Q: The target is an AlpA family phage regulatory protein from Acinetobacter: MQQYYRMYDLATTAARSSRIYTTKDGKTRIIKGRPEHKGLLPMGESTIWEKVRSGEFPKPIRLSERVTVWRQEDIQNWIESKAKARN

The starting binder is a nanobody: EVQLLESGGGEVQPGGSLRLSCAASGFTFSGFVMSWYRQAPGKQREWVSTIAYMDLWAYAESVKGRFTISRDNAKNTLYLQMSSLRAEDTAVYYCAADNDIDDDSHPDGKRDKDYWGQGTLVTVKP

Predicted complex (target, then binder):
Amino acid sequence: MQQYYRMYDLATTAARSSRIYTTKDGKTRIIKGRPEHKGLLPMGESTIWEKVRSGEFPKPIRLSERVTVWRQEDIQNWIESKAKARN
Amino acid sequence: EVQLLESGGGEVQPGGSLRLSCAASGFTFSGFVMSWYRQAPGKQREWVSTIAYMDLWAYAESVKGRFTISRDNAKNTLYLQMSSLRAEDTAVYYCAADNDIDDDSHPDGKRDKDYWGQGTLVTVKP
């Protein structure tokens, strides 16, 4: 069975603290923080996209204009290539 | 302060099984990608298997279907379950830890993110 990953599945993003701002009518609002999201890889979204652009990470498959995925097999092959290069 | 300590090696008959363990300390285990490598006498070290943060893994072709990598982040321990062992599996097996699969993320020399254990010997008798 072919498994596909989205960016949310692959990327790890840091936790963010809650923030406070003032609305136009003078009320205080809170932008809710978020916990760390631990994806399958130790790389963030921008890092993954930069590596795709430079050829250092597998190209994704565009299923539609809004749906972009990676094959599990391509990710596994990438892991193998990096592990082999580490003497 | 960082330590990776392999155990579970030993002597086994062909077709047998062994379970290797790698106990980790001195770093945040769950933040590292973990791998097994092996080196047979007179040969270069070769990659065996890698497991990323969760259920993402890869295996060398020579061990697919026979070896299973796993990790227990609560116990800071990496495992390699070896089955259907053959004489060509005889080697010293090494545990390795890396906080980044890609080496381009190490601009500073101060942070040592590649760690290796001392190895555990697996001998499969002819």
């Amino acid at each position: 069975m072919q498994q596909y990953y989205r960016m949310y599945d692959l990327a790890t993003t840091a936790a963010r603290s809650s923030r406070i701002y003032t609305t136009k009518d003078g009320k205080t609002r809170i932008i809710k923080g978020r916990p760390e999201h631990k994806g399958l890889l130790p790389m963030g979204e921008s890092t993954i996209w930069e590596k795709v652009r430079s050829g250092e990470f597998p190209k994704p498959i565009r299923l539609s204009e809004r749906v972009t995925v990676w094959r599990q097999e391509d990710i596994q092959n990438w892991i193998e290539s990096k592990a082999k290069a580490r003497n | 302060e960082v330590q990776l300590l392999e155990s579970g090696g030993g002597e086994v008959q062909p077709g047998g099984s062994l379970r290797l363990s790698c106990a980790a300390s001195g770093f945040t285990f769950s933040g590292f990608v973990m791998s097994w490598y092996r080196q047979a006498p007179g040969k270069q070290r070769e990659w065996v298997s890698t497991i990323a943060y969760m259920d993402l893994w890869a295996y060398a072709e020579s061990v697919k279907g026979r070896f299973t990598i796993s990790r227990d982040n609560a116990k800071n321990t990496l495992y390699l379950q070896m089955s259907s062992l053959r004489a060509e599996d005889t080697a010293v097996y090494y545990c390795a830890a890396d906080n980044d699969i890609d080496d381009d993320s190490h601009p500073d020399g101060k942070r040592d993110k590649d760690y290796w254990g001392q190895g555990t010997l697996v001998t499969v008798k002819p």

Where do they meet?

A: Numbering each chain sequentially, the nanobody's CDR2 lies against a target loop, Lys38 to Pro42, and a helix carrying Ile75, Gln76 and Ile79. Its framework meets that helix around Ala83, while its acidic CDR3 reaches target Lys51, Lys82 and Arg86. All these complexes are models, so structures and binding outcomes alike are predicted, not measured.

Q: How does binding shift, if at all, with Y53M?

A: It is predicted to shift upward. In CDR2, Tyr53 rests against target Lys38, Leu40, Leu41 and Pro42. Methionine stays against the last two, and its backbone forms a hydrogen bond with that of Leu40. A slender, flexible side chain may fit this loop better than a ring. This mutant becomes the current lead.

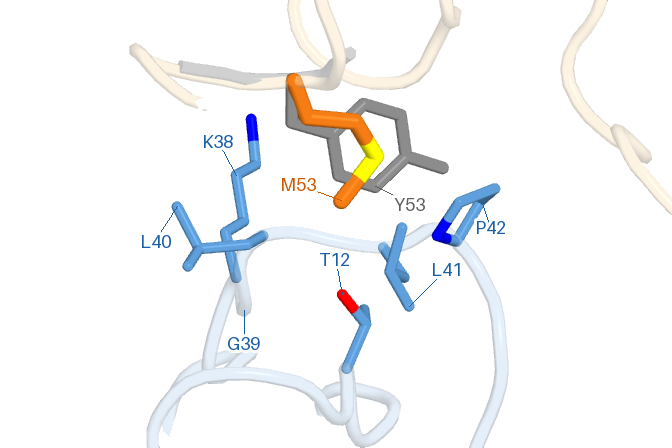
Y53M beside target Lys38 to Pro42, with the old side chain gray, the new one orange and target residues blue. Here and below, any dashes link polar atoms that lie close in one sampled model; the text goes by what most predictions agree on, which may be fewer bonds.

Q: Would you expect M54V to destabilise the complex?

A: Yes, severely. Met54 in CDR2 leans on target Leu40, but the valine mutant has no reliable modelled placement, so its contacts cannot be read. Valine is shorter and branches near the backbone, so it may fail to reach the leucine or may distort CDR2.

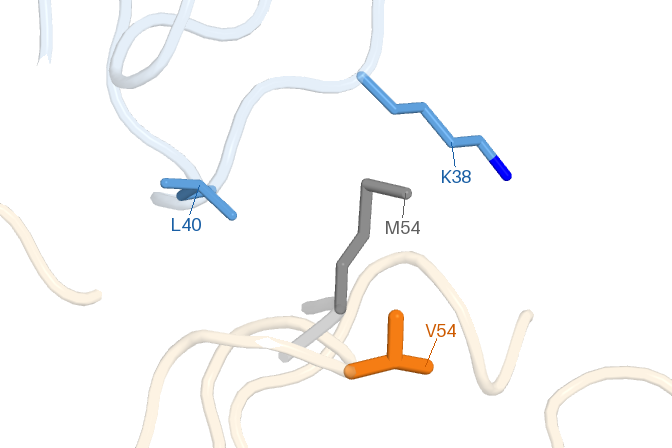
M54V laid onto the earlier design's pose, near target Lys38 and Leu40.

Q: Does A97D do anything to binding?

A: Yes, it weakens predicted binding. Ala97 in CDR3 makes a backbone hydrogen bond to target Arg86, whereas aspartate only grazes that residue. Binder Asp100 gains a salt bridge to Arg86, but Asp102 loses one to target Lys51, and binder Met53 loses contact with target Leu41 and Pro42. The added charge seems to unsettle the wider interface.

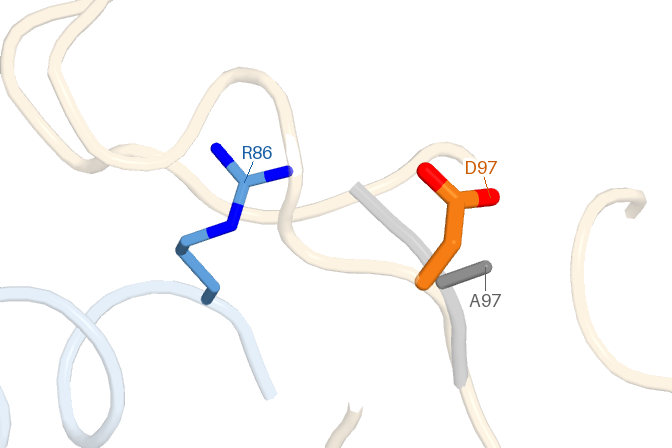
A97D beside target Arg86.

Q: Does the D102M mutant outperform the current lead?

A: No, they are predicted to perform alike. Asp102 in CDR3 forms salt bridges with target Lys51 and Lys82 but sits near the similarly charged Glu56. Methionine instead lies against target Leu41, Pro42 and Met43, keeping contact with Trp78. Nonpolar contact and relief from repulsion may offset the lost bridges. Aspartate stays.

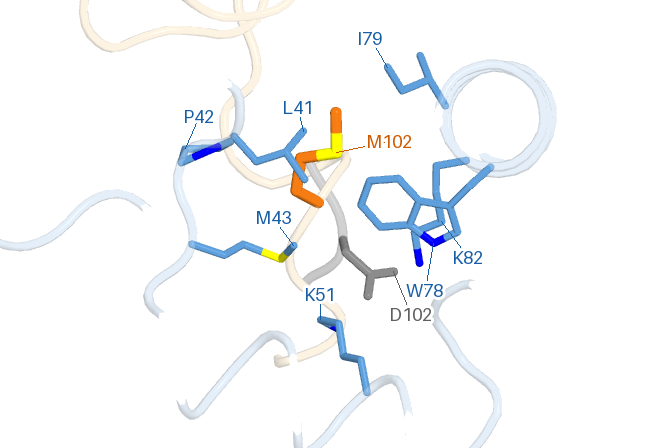
D102M among target Leu41, Pro42, Met43, Lys51, Trp78 and Lys82.

Q: Is D114F expected to increase affinity?

A: Yes, an increase is expected. Asp114 in CDR3 forms a salt bridge with target Arg86; phenylalanine gives that up but remains against the arginine. An aromatic face can pair well with arginine's flat, charged group, which may explain the gain, though binder Asp104 also acquires a salt bridge to target Lys51. The current lead now carries Y53M and D114F.

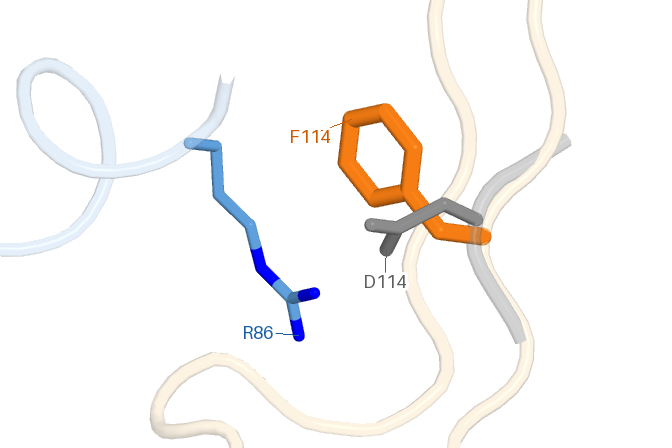
D114F beside target Arg86.

Q: Does A58V make the binder less effective?

A: No, it is predicted to be far more effective. Both alanine and valine at this CDR2 position touch target Gln76 and Ile79, and the larger valine probably fills the space against the helix more snugly. Nearby, binder Ala52 gains contact with target Leu40, and binder Met53 with target Lys38 and Leu40. A58V joins the current lead.

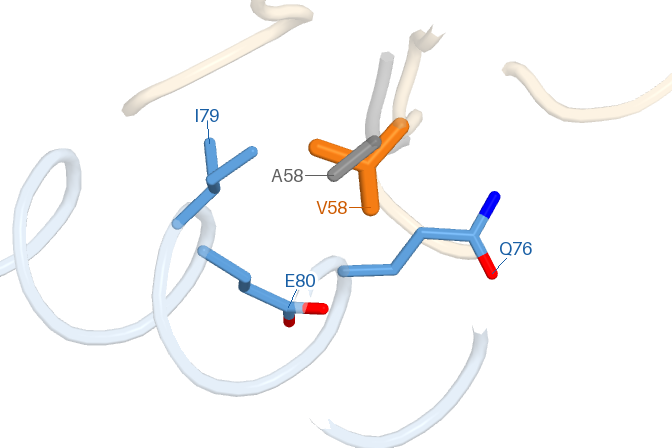
A58V beside target Gln76, Ile79 and Glu80.

Q: Which way, if any, does binding move with M53F?

A: Downward, in the prediction. Phenylalanine keeps the backbone hydrogen bond to target Leu40 and adds contact with Gly39, but lacks methionine's reach to Thr12. Binder Ala52 also parts from target Leu40, suggesting that a rigid ring keeps CDR2 from settling as closely.

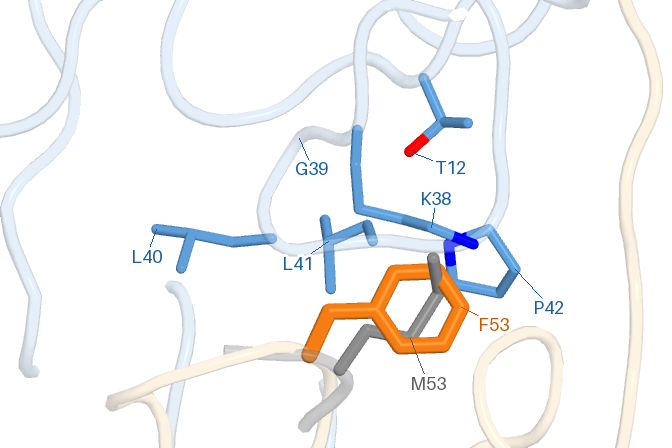
M53F beside target Thr12 and Lys38 to Pro42.

Q: Is V58D likely to destabilise the complex?

A: Yes, a large destabilisation is predicted. Binder Val58 nestles against target Gln76 and Ile79, while the aspartate mutant yields no trustworthy binding arrangement. The likely cost is burying a charge beside isoleucine, which cannot replace the water a carboxylate gives up.

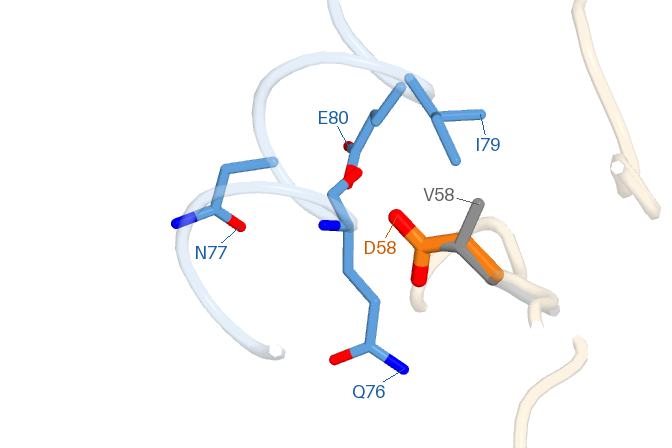
V58D laid onto the earlier design's pose, near target Gln76, Ile79 and Glu80.

Q: Does L56Y affect binding at all?

A: Yes, it greatly weakens computed binding. Leu56 in CDR2 sits between target Leu40 and the helix residues Gln72, Ile75 and Gln76. Tyrosine leaves Gln72 and reaches target Tyr5 and Ile79, while binder Ala52 and Met53 lose touch with target Leu40 and Lys38, respectively. Despite its new contacts, the ring may be too bulky for this junction.

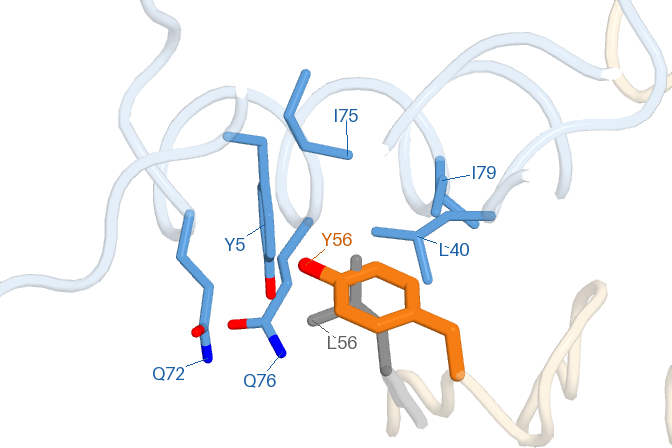
L56Y among target Tyr5, Leu40, Gln72, Ile75, Gln76 and Ile79.

Q: Does M53Y, restoring the original residue, outperform the current lead?

A: No, it is predicted to fall far short. Like phenylalanine, tyrosine misses target Thr12, and binder Ala52 again loses target Leu40. The backbone hydrogen bond to Leu40 survives with both rings, so methionine's advantage probably lies in side-chain fit rather than that bond alone.

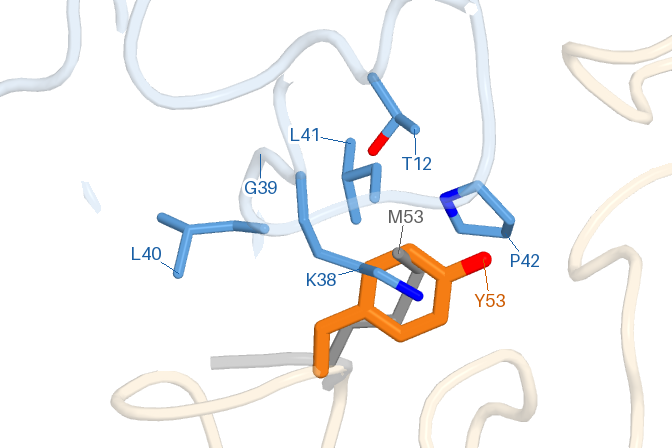
M53Y beside target Thr12 and Lys38 to Pro42.

Q: Should G31N increase affinity?

A: No real change is expected. Gly31 in CDR1 only skims target Lys38 and Pro42, while asparagine forms a hydrogen bond to Lys38. Such a bond may gain little when both partners could bond to water instead. Glycine stays.

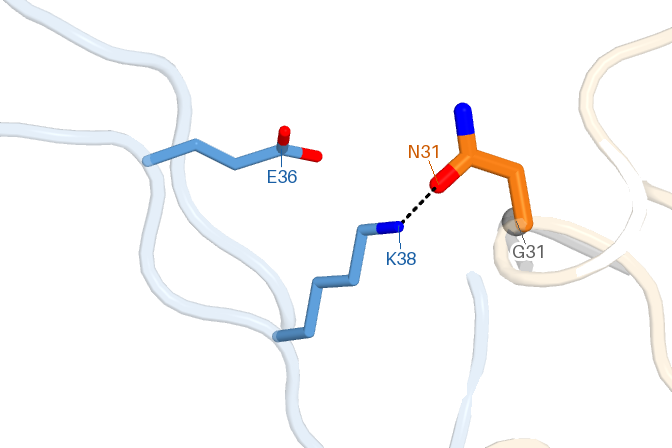
G31N near target Glu36 and Lys38.

Q: Does D100A render the binder less effective?

A: No, it is modelled as about equally effective. Asp100 in CDR3 brushes target Pro42 and Met43, and alanine is similarly marginal near Pro42 and Arg86. Among the changes elsewhere, binder Asp102 gains a salt bridge to target Lys82 while binder Asp112 loses one to Arg86, possibly an even trade. The mutation is not kept.

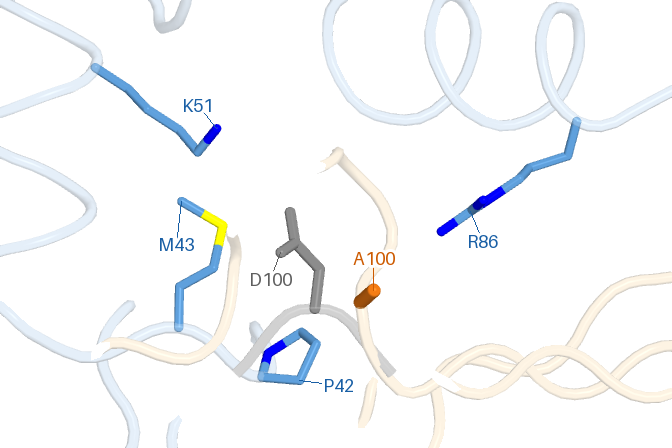
D100A near target Pro42, Met43, Lys51 and Arg86.

Q: Can you tell me whether binding shifts with W57Y?

A: Predicted binding stays about level. Either residue at this CDR2 position hydrogen-bonds to target Gln76 through its backbone, which probably makes the choice of ring unimportant. The current lead keeps tryptophan.

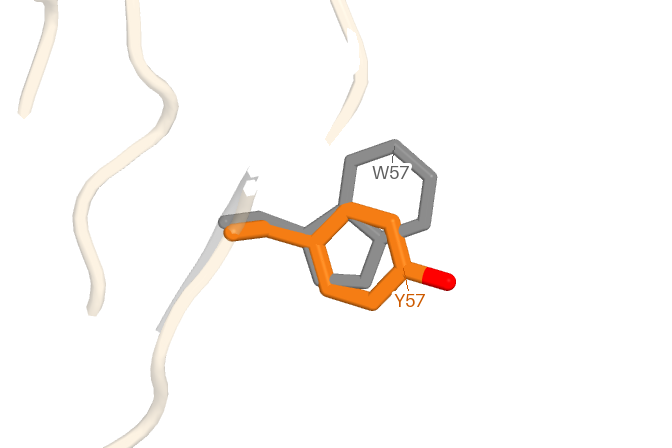
W57Y, with no target residue close enough to be drawn.

Q: Would you expect I101L to destabilise the complex?

A: No, predicted stability stays about the same. Ile101 in CDR3 touches target Met43, whereas leucine meets target Trp78 and Lys82. One modest nonpolar contact seems to replace another, and isoleucine is retained.

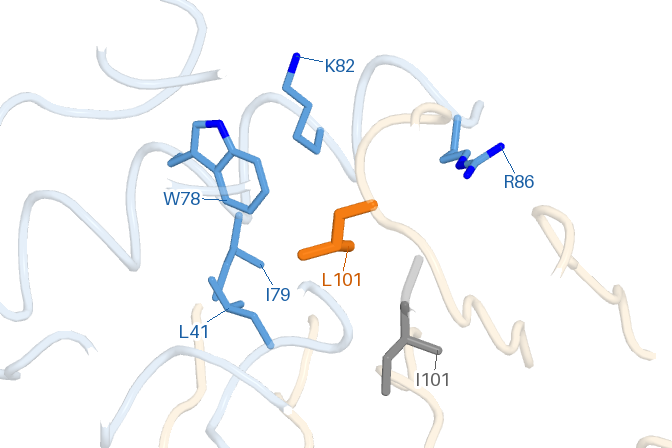
I101L with the old binder laid onto the new pose, near target Leu41, Trp78, Ile79 and Lys82.

Q: Does D112E do anything to binding?

A: Not really, it is predicted to be neutral. Asp112 in CDR3 lies against target Arg86 and forms a salt bridge with it. The longer glutamate loses the close packing but preserves the bridge, which may be enough. Aspartate remains.

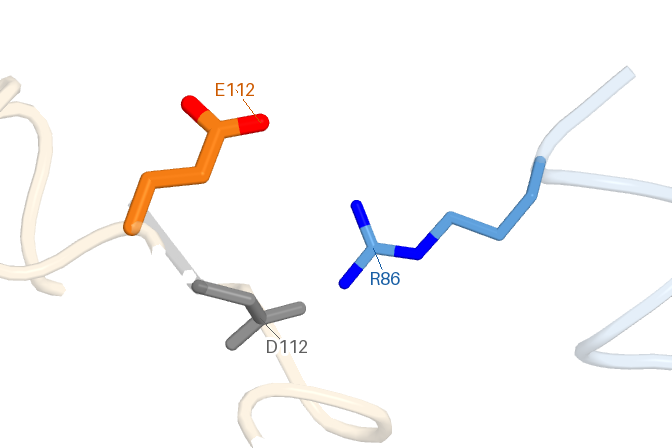
D112E beside target Arg86.

Q: Does the T28S mutant bind better than the current lead?

A: No, they are expected to perform alike. Threonine and serine at this CDR1 position both hardly reach target Lys38, so removing a methyl group presumably matters little. The current lead is unchanged.

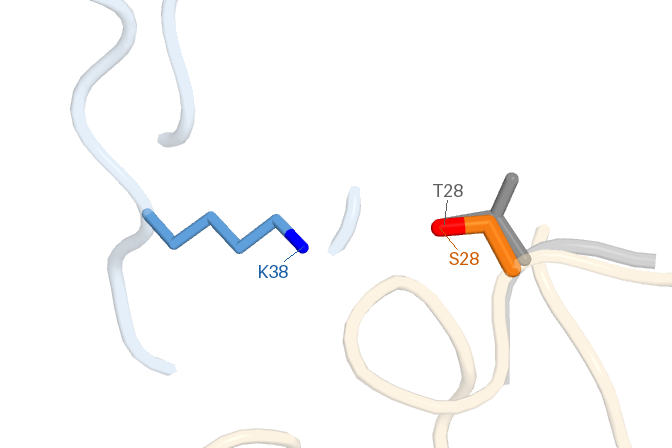
T28S near target Lys38.

Q: Which design comes out best overall?

A: The one combining Y53M, A58V and D114F. It is predicted to bind far better than the starting nanobody, with a confidently modelled interface.

Its sequence is: EVQLLESGGGEVQPGGSLRLSCAASGFTFSGFVMSWYRQAPGKQREWVSTIAMMDLWVYAESVKGRFTISRDNAKNTLYLQMSSLRAEDTAVYYCAADNDIDDDSHPDGKRDKFYWGQGTLVTVKP

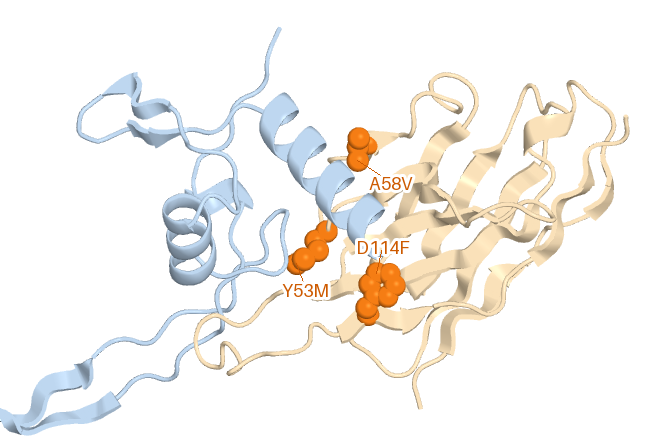
The final complex, with the target pale blue, the binder pale orange and the side chains from Y53M, A58V and D114F as orange spheres.

Q: What does this target want from a binder?

A: The predictions favor a closely fitted, nonpolar CDR2 spanning the target's Leu40 loop and Gln76 helix. On the binder, that means flexible methionines at 53 and 54, leucine at 56 and valine at 58, with backbone hydrogen bonds from 53 and 57. Framework Tyr37 and Trp47 extend the interface around target Ala83, though no mutant tests them. Around target Arg86, the favored design places aromatic Phe114 along with salt bridges from Asp98 and Asp112.

The predictions argue against aromatic rings at binder position 53, valine at 54, tyrosine at 56 and aspartate at 58 or 97. The mutations at 28, 31, 57, 100, 101, 102 and 112 make little predicted difference. Matching side-chain shape and chemistry to the site appears to count for more than simply adding contacts.